Scientist: A histidine on a helix of our target, a DUF4019 domain-containing protein from the Telluria group, sits among several side chains of a nanobody.

The target sequence is MKALSSLVLSAACLFSAAAGAANAPEVDDAQKAAQSWLAVADPGNYASTWDGAAKLFQHGVSKEEWVKALSSLRPGLGQVNSRKLKSGQYSKSLPGLPDGDYVIVQYDTEFEKRAKSIETVTLLREADGAWRVAGYFIN

The starting nanobody is QLQLVESGGGLVQAGGSLRLSCTASGSVANMGWFRQGPGKEREFVAYIFRYRGTTYYADSVKGRFTISRDNAKNTLYLQMNSLKSEDTAVYYCAARRIPLQPGSAVWGKGTRVTVSS

Predicted starting complex, target first:
């Protein structure tokens, strides 16, 4: 699970070095939704993060499995000391997922027990126009 | 390590039907079919969730293709009816153990479908 699969996303053209550049308006809206969702996750409200996620996510993992996964991961990291936007990229397709409006947001995150991490949040625009979390991963 | 093996591709006349299968070596959350035609980028075809059984289809295949899965056999199916020459492609199965995580998709090697006119 560790390193080999993540090379697919390191194709530099998806996360070009246009840091802080004028991104698609979708990126700004989606990263605000990501921040709101992470604010629920950080204090340990993992069930609520599932409730607020996109249907695509909810249909792919049960609430029970999700809570177990985050409960196995986040406490060992400790609290968040800093979280800085690293990148955001809009796409109409992601490998291995249905077509849709996606934004991949990455944060450089310092946890109390792990000083150097990358949080990746995938957001999907749903039919009501809202951006909702469709994936979350910490490197 | 999760492995996916597709089968069922072949040569078929336009208007015909074909059924693809994809067997996973272990339990998976979500599965889907993707295809890559000559000189084209890989594109989404159909997707099905482990839970609730919700399905999604590309507009170009709605009404002609049906995705289904047998969770007991870890097998994904694609029934393709009313085939057209533009359906000619290598069809790939994809699956995830961890839902919707970028870079976590596992891909099969593909099965070729050729639709002759």
């Amino acid at each position: 699970m560790k390193a080999l699969s993540s090379l697919v996303l390191s194709a530099a053209c998806l996360f070009s070095a246009a840091a802080g550049a004028a991104n698609a308006p979708e990126v700004d809206d989606a990263q605000k939704a990501a921040q709101s969702w992470l604010a629920v996750a950080d204090p340990g409200n993992y069930a609520s993060t599932w409730d607020g996620a996109a249907k695509l996510f909810q249909h792919g993992v049960s609430k029970e499995e999700w809570v177990k996964a985050l409960s196995s991961l986040r406490p060992g990291l400790g609290q968040v000391n800093s979280r800085k936007l690293k990148s955001g990229q809009y796409s109409k397709s992601l490998p291995g997922l249905p077509d849709g409006d996606y934004v991949i947001v990455q944060y450089d995150t310092e946890f109390e027990k792990r000083a150097k991490s990358i949080e990746t949040v995938t957001l999907l625009r749903e039919a009501d126009g809202a951006w909702r979390v469709a994936g979350y991963f910490i490197n | 390590q999760l492995q996916l093996v597709e089968s069922g591709g072949g040569l078929v006349q336009a208007g015909g039907s074909l059924r693809l299968s994809c067997t996973a070596s272990g339990s998976v959350a979500n599965m889907g079919w993707f295809r890559q035609g000559p000189g084209k980028e890989r594109e989404f075809v159909a997707y099905i969730f482990r839970y609730r059984g919700t399905t999604y289809y590309a507009d170009s295949v709605k009404g002609r293709f049906t995705i289904s899965r047998d969770n007991a056999k870890n097998t994904l199916y694609l029934q393709m009816n009313s085939l057209k020459s533009e359906d000619t492609a290598v069809y790939y199965c994809a699956a995830r153990r961890i839902p919707l995580q970028p870079g976590s998709a596992v891909w099969g090697k593909g099965t070729r479908v050729t639709v002759s006119s």

Numbering each chain sequentially, without an antibody scheme, how do they meet?

Colleague: All the structures here are computed, and every verdict on binding is predicted from them rather than measured. That histidine, target H59, touches binder F49, Y51, R52 and T54, in and around CDR2. Framework residues F34, F44, Y47 and W107 cover the target loop from P95 to D99, while CDR3 reaches target L56, F57 and F137.

Scientist: Does the Y51N+P99H mutant bind less or more avidly than the starting nanobody?

Colleague: About equally, by prediction, so neither edit is kept. Y51 lies against target H59, G60 and V61 and hydrogen-bonds to E65, while binder P99 touches target G60. Neither replacement makes a lasting contact, which suggests those interactions contribute little in this pose.

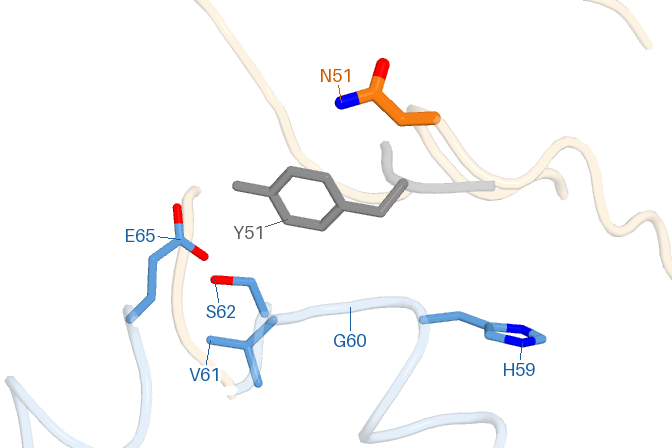
Y51N beside target H59, G60 and E65, with the old side chain gray, the new one orange and target residues blue. These views use one predicted model apiece and draw its polar contacts as dashes; the text goes by what most predictions agree on, which may be fewer bonds.

Scientist: Where does T54S+Q101Y stand relative to the start?

Colleague: Level with it in predicted binding, so the start stays. Serine retains threonine's hydroxyl and the hydrogen bond to target H59. In CDR3, tyrosine rests on target F137 as glutamine does, with no evident benefit from the ring.

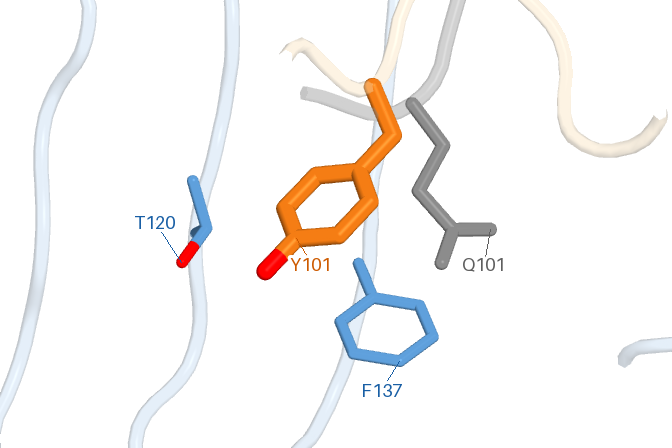
Q101Y beside target T120 and F137.

Scientist: If we introduce A29S, should we expect the binder to improve?

Colleague: Yes, a large improvement is expected, making this the best design so far. In CDR1, alanine only grazes target G60, whereas serine hydrogen-bonds to its backbone. The pose shifts, with binder N30 now bonding to the backbone of target L56, and binder R50 pairing backbone to backbone with target H59. The added hydroxyl may anchor this arrangement.

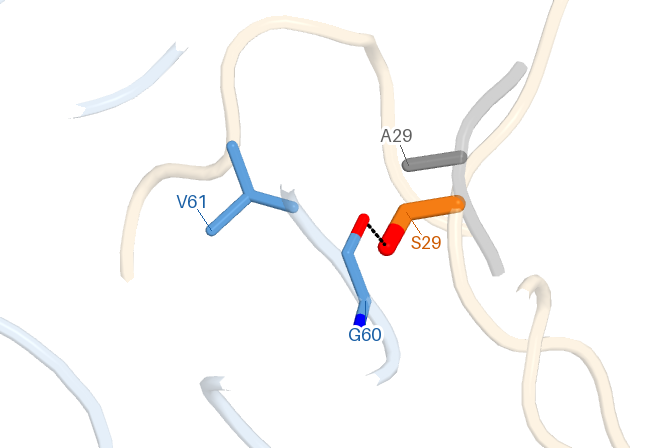
A29S beside target G60 and V61.

Scientist: What would you expect from adding N30D+L100V?

Colleague: Probably much weaker binding, so both are dropped. D30 loses the bond to the backbone of target L56, perhaps because aspartate lacks asparagine's hydrogen-bond donor. V100 gains packing against target L56, L97 and A134, but the pose moves and binder R50 loses its backbone pairing. Either edit could be responsible.

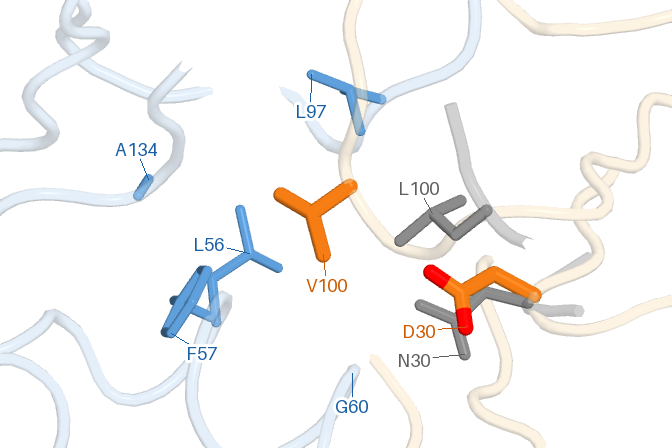
N30D+L100V near target L56, G60 and L97, with the old binder laid onto the new pose.

Scientist: Does F49I+R50G bind less or more avidly than the best design so far?

Colleague: Far less avidly, by prediction. Isoleucine keeps contact with target L56 and H59 but not K55. Glycine gives up arginine's hydrogen bonds to the backbone of target H59 and G60 and its salt bridge to E65, and the binder shifts. The lost arginine is a plausible cause, though this pair cannot isolate it.

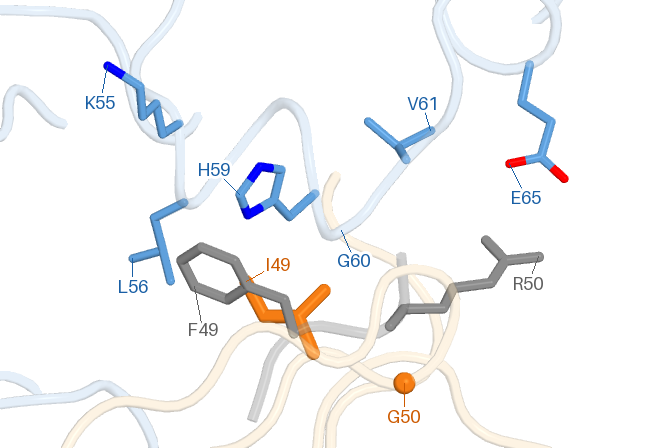
F49I+R50G beside target K55, L56, H59, G60 and E65.

Scientist: Where does Y51T+P102N stand?

Colleague: Ahead in predicted binding, so both edits join A29S. Tyrosine spreads over target H59 through S62. Threonine keeps the backbone pairing with target H59 and adds hydrogen bonds to its backbone and side chain, so a short polar residue may suit this spot. Meanwhile, P102's packing on target G135 and Y136 gives way to N102's faint contact with target Y136 and F137. Neither edit can take sole credit.

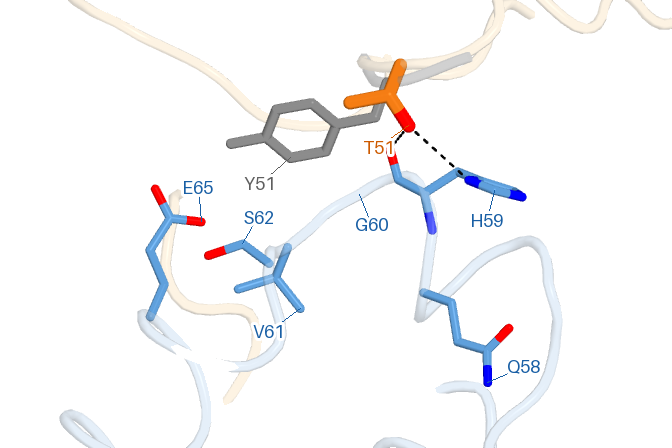
Y51T beside target H59, G60, V61 and S62.

Scientist: Should we expect R50G alone to improve on that?

Colleague: No, expect a steep decline. With the arginine gone from target H59, G60 and E65, the binder cannot be placed reliably. Glycine removes the positive charge and may also loosen the backbone that pairs with the target.

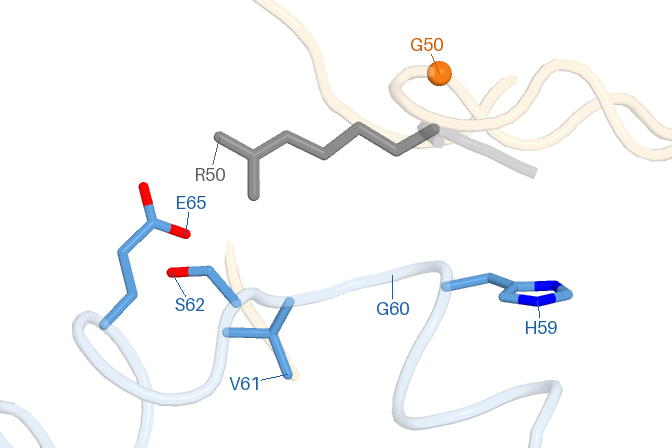
R50G beside target H59, G60 and E65.

Scientist: What would you expect from P99F+S104Q?

Colleague: Weaker binding is the prediction. P99 sits against target A69, which phenylalanine only skims, and binder L100 loses its packing on target F57 and V61. Binder position 104 has no stable contact either way. Proline may help shape CDR3, though its earlier replacement by histidine is tolerated in the starting design.

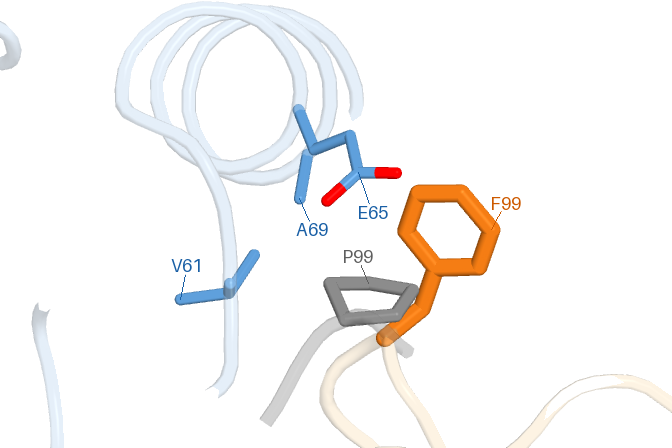
P99F near target V61, E65 and A69.

Scientist: Is the Q101M+A105Q mutant less or more avid?

Colleague: Less avid, as modelled. Q101 now rests on target W66 and pairs with the backbone of F137, whereas methionine merely brushes the surface. Q105 gains contact with target G96, but binder R96, P99 and L100 all lose some packing, suggesting a wider disturbance of CDR3.

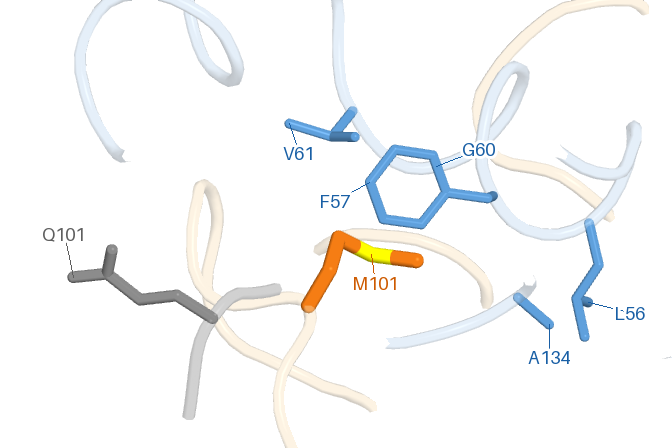
Q101M near target L56, F57 and V61, with the old binder laid onto the new pose.

Scientist: Where does G103L stand against the best design so far?

Colleague: Level in the predictions, so it is not kept. Leucine reaches target I104 and F137, a hydrophobic patch glycine hardly meets. However, binder R50 loses its bond to the backbone of target G60, which may offset the gain.

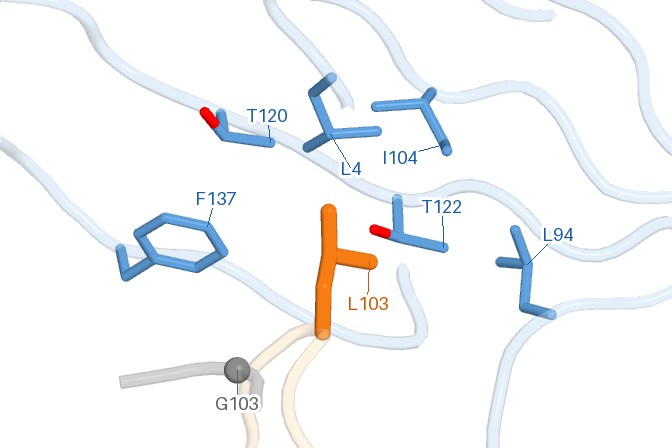
G103L beside target I104 and F137.

Scientist: If we introduce F49N+R96E, should the binder improve?

Colleague: No, expect a large decline, and no dependable pose emerges. The edits remove a ring lying on target K55, L56 and H59, and an arginine that bonds to the backbone of target P95 and rests on L97. Glutamate cannot donate that hydrogen bond, but its share of the loss is unclear.

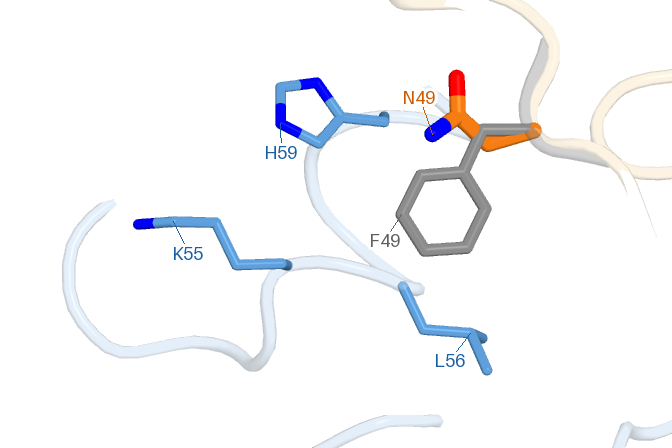
F49N near target K55, L56 and H59, with the mutant laid onto the earlier design's pose.

Scientist: What would you expect with T51K+N102E?

Colleague: Expect much weaker binding. Lysine still touches target H59 but loses threonine's hydrogen bonds, including the backbone pairing. Binder position 102 stays marginal, so I suspect those lost bonds, although either new charge could matter.

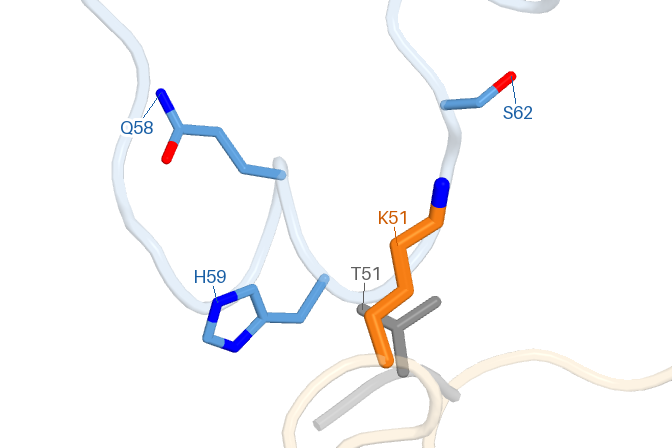
T51K beside target Q58, H59 and S62.

Scientist: Does F49A+G103V bind less or more avidly?

Colleague: More avidly, by prediction, and both edits are carried forward. Alanine touches only target H59, giving up K55 and L56, while valine settles on target F137. Binder Y56 gains packing on target L56 and P98, and binder T54 picks up a hydrogen bond to target H59 as binder T51 loses one. Removing the ring may let its neighbours close in, but valine could also explain the gain.

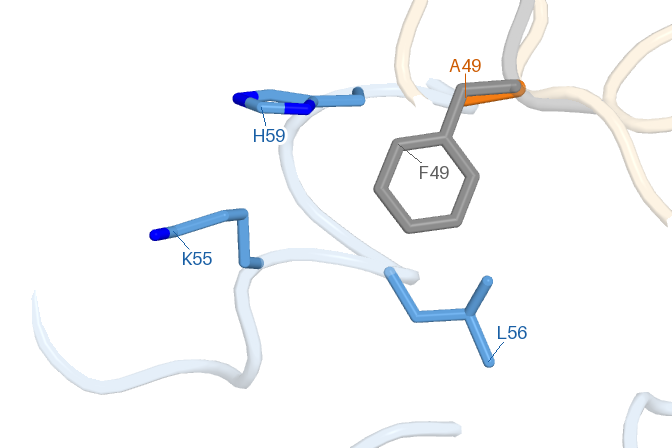
F49A beside target K55, L56 and H59.

Scientist: Where does R52Q stand relative to that design?

Colleague: Level in modelled binding, so arginine stays. Both side chains lean on target H59, suggesting that this CDR2 contact needs no positive charge.

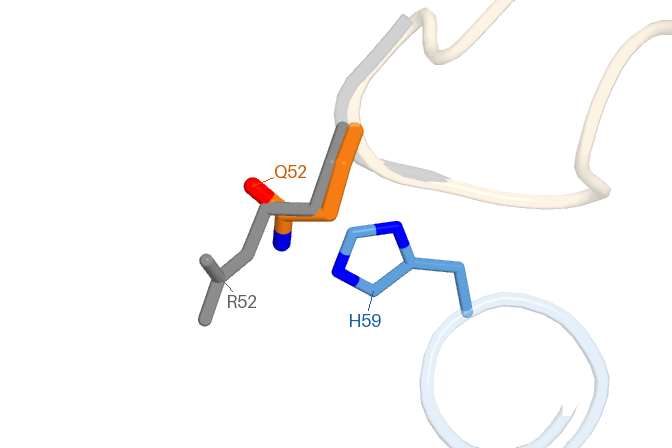
R52Q beside target H59.

Scientist: Should we expect improvement from A49D+R50Q?

Colleague: No, expect a sharp decline. Aspartate adds a hydrogen bond to target H59, and glutamine keeps the backbone pairing, but the links to target G60 and E65 disappear. The pose shifts, and binder S29 and N30 lose their hydrogen bonds too. This fits a need for arginine's side chain, though aspartate may contribute.

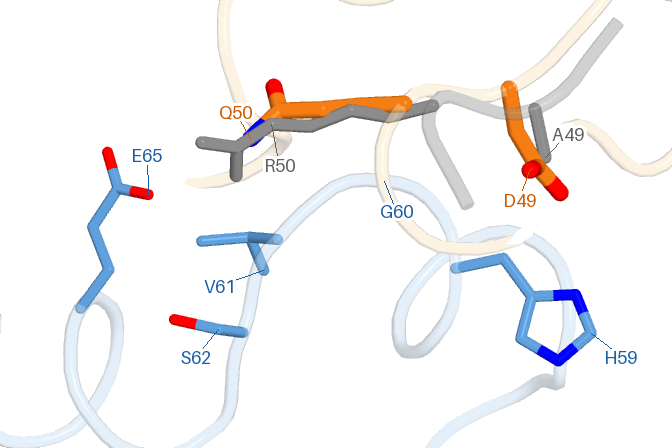
A49D+R50Q beside target H59, G60 and E65.

Scientist: What would you expect from A49H?

Colleague: Much weaker predicted binding. Alanine touches just target H59, while histidine also hydrogen-bonds to it and reaches target L56. The contacts do not explain the loss.

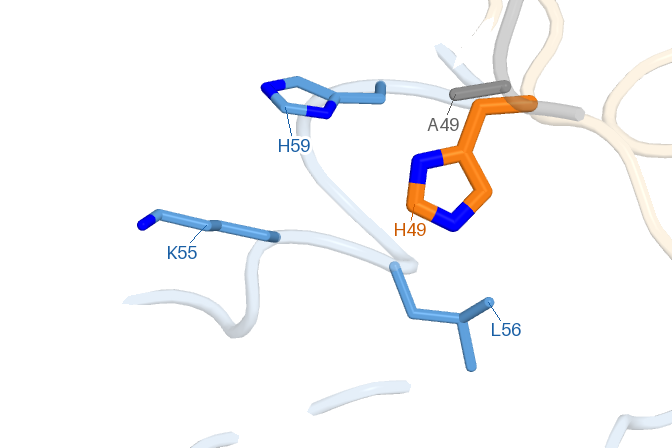
A49H beside target K55, L56 and H59.

Scientist: Is the L100Q mutant less or more avid?

Colleague: About equally avid, as computed, so leucine stays. It rests against target F57 and G60, where glutamine makes only glancing contact. Hydrophobic packing from this CDR3 position seems dispensable here.

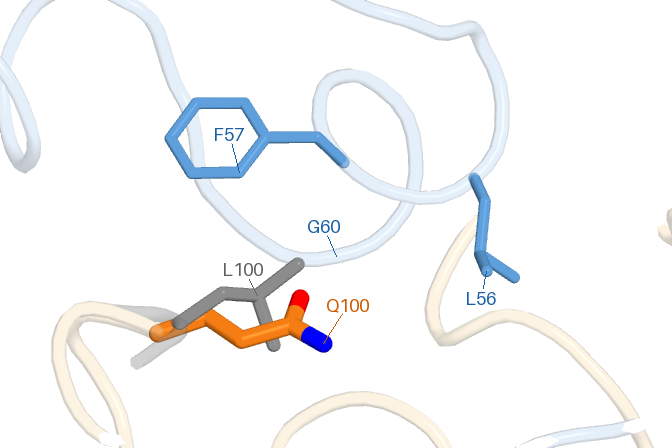
L100Q beside target L56, F57 and G60.

Scientist: Where does P99Y+L100Y stand?

Colleague: Level with the best design so far in predicted binding, so neither is kept. Binder position 99 trades target A69 for E65, and binder position 100 trades target F57 and G60 for L73. The new contacts may compensate for the old.

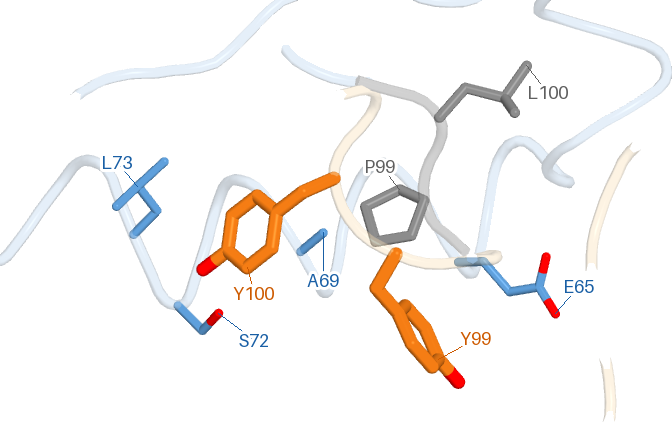
P99Y+L100Y near target E65, A69 and L73, with the old binder laid onto the new pose.

Scientist: Which design ranks highest overall?

Colleague: The one carrying A29S+F49A+Y51T+P102N+G103V, which is predicted to bind far better than the start and has a confidently modelled interface.

Its sequence is QLQLVESGGGLVQAGGSLRLSCTASGSVSNMGWFRQGPGKEREFVAYIARTRGTTYYADSVKGRFTISRDNAKNTLYLQMNSLKSEDTAVYYCAARRIPLQNVSAVWGKGTRVTVSS

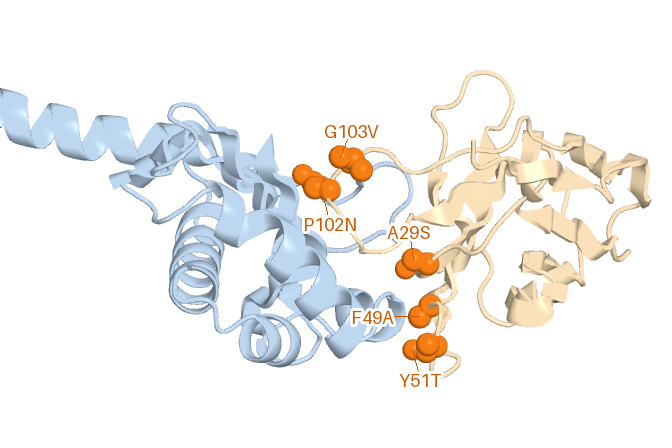
The whole final complex, with the target pale blue, the binder pale orange and side chains that differ from the start as orange spheres.

Scientist: What does this target want from a binder?

Colleague: The predictions favor hydrogen bonds to the target's backbone at L56, H59 and G60. On the binder, that means serine at 29, asparagine at 30, threonine at 51 and arginine at 50, which also forms the salt bridge to target E65. Single edits support S29 and R50, while the evidence for N30 and T51 comes from pairs, as does that for a small alanine at 49 with a hydrophobic valine at 103.

The target loop from P95 to D99 is covered by binder R96 and the aromatic F34, F44, Y47, Y56 and W107, though no mutant varies those rings. Binder positions 52 and 100 accept glutamine with little predicted change.

The predictions argue against removing R50, putting histidine at 49, or using the pairs that place aspartate at 30, lysine at 51 or glutamate at 96. They favor preserving the hydrogen bonds around target H59 and G60 over adding contacts at their expense.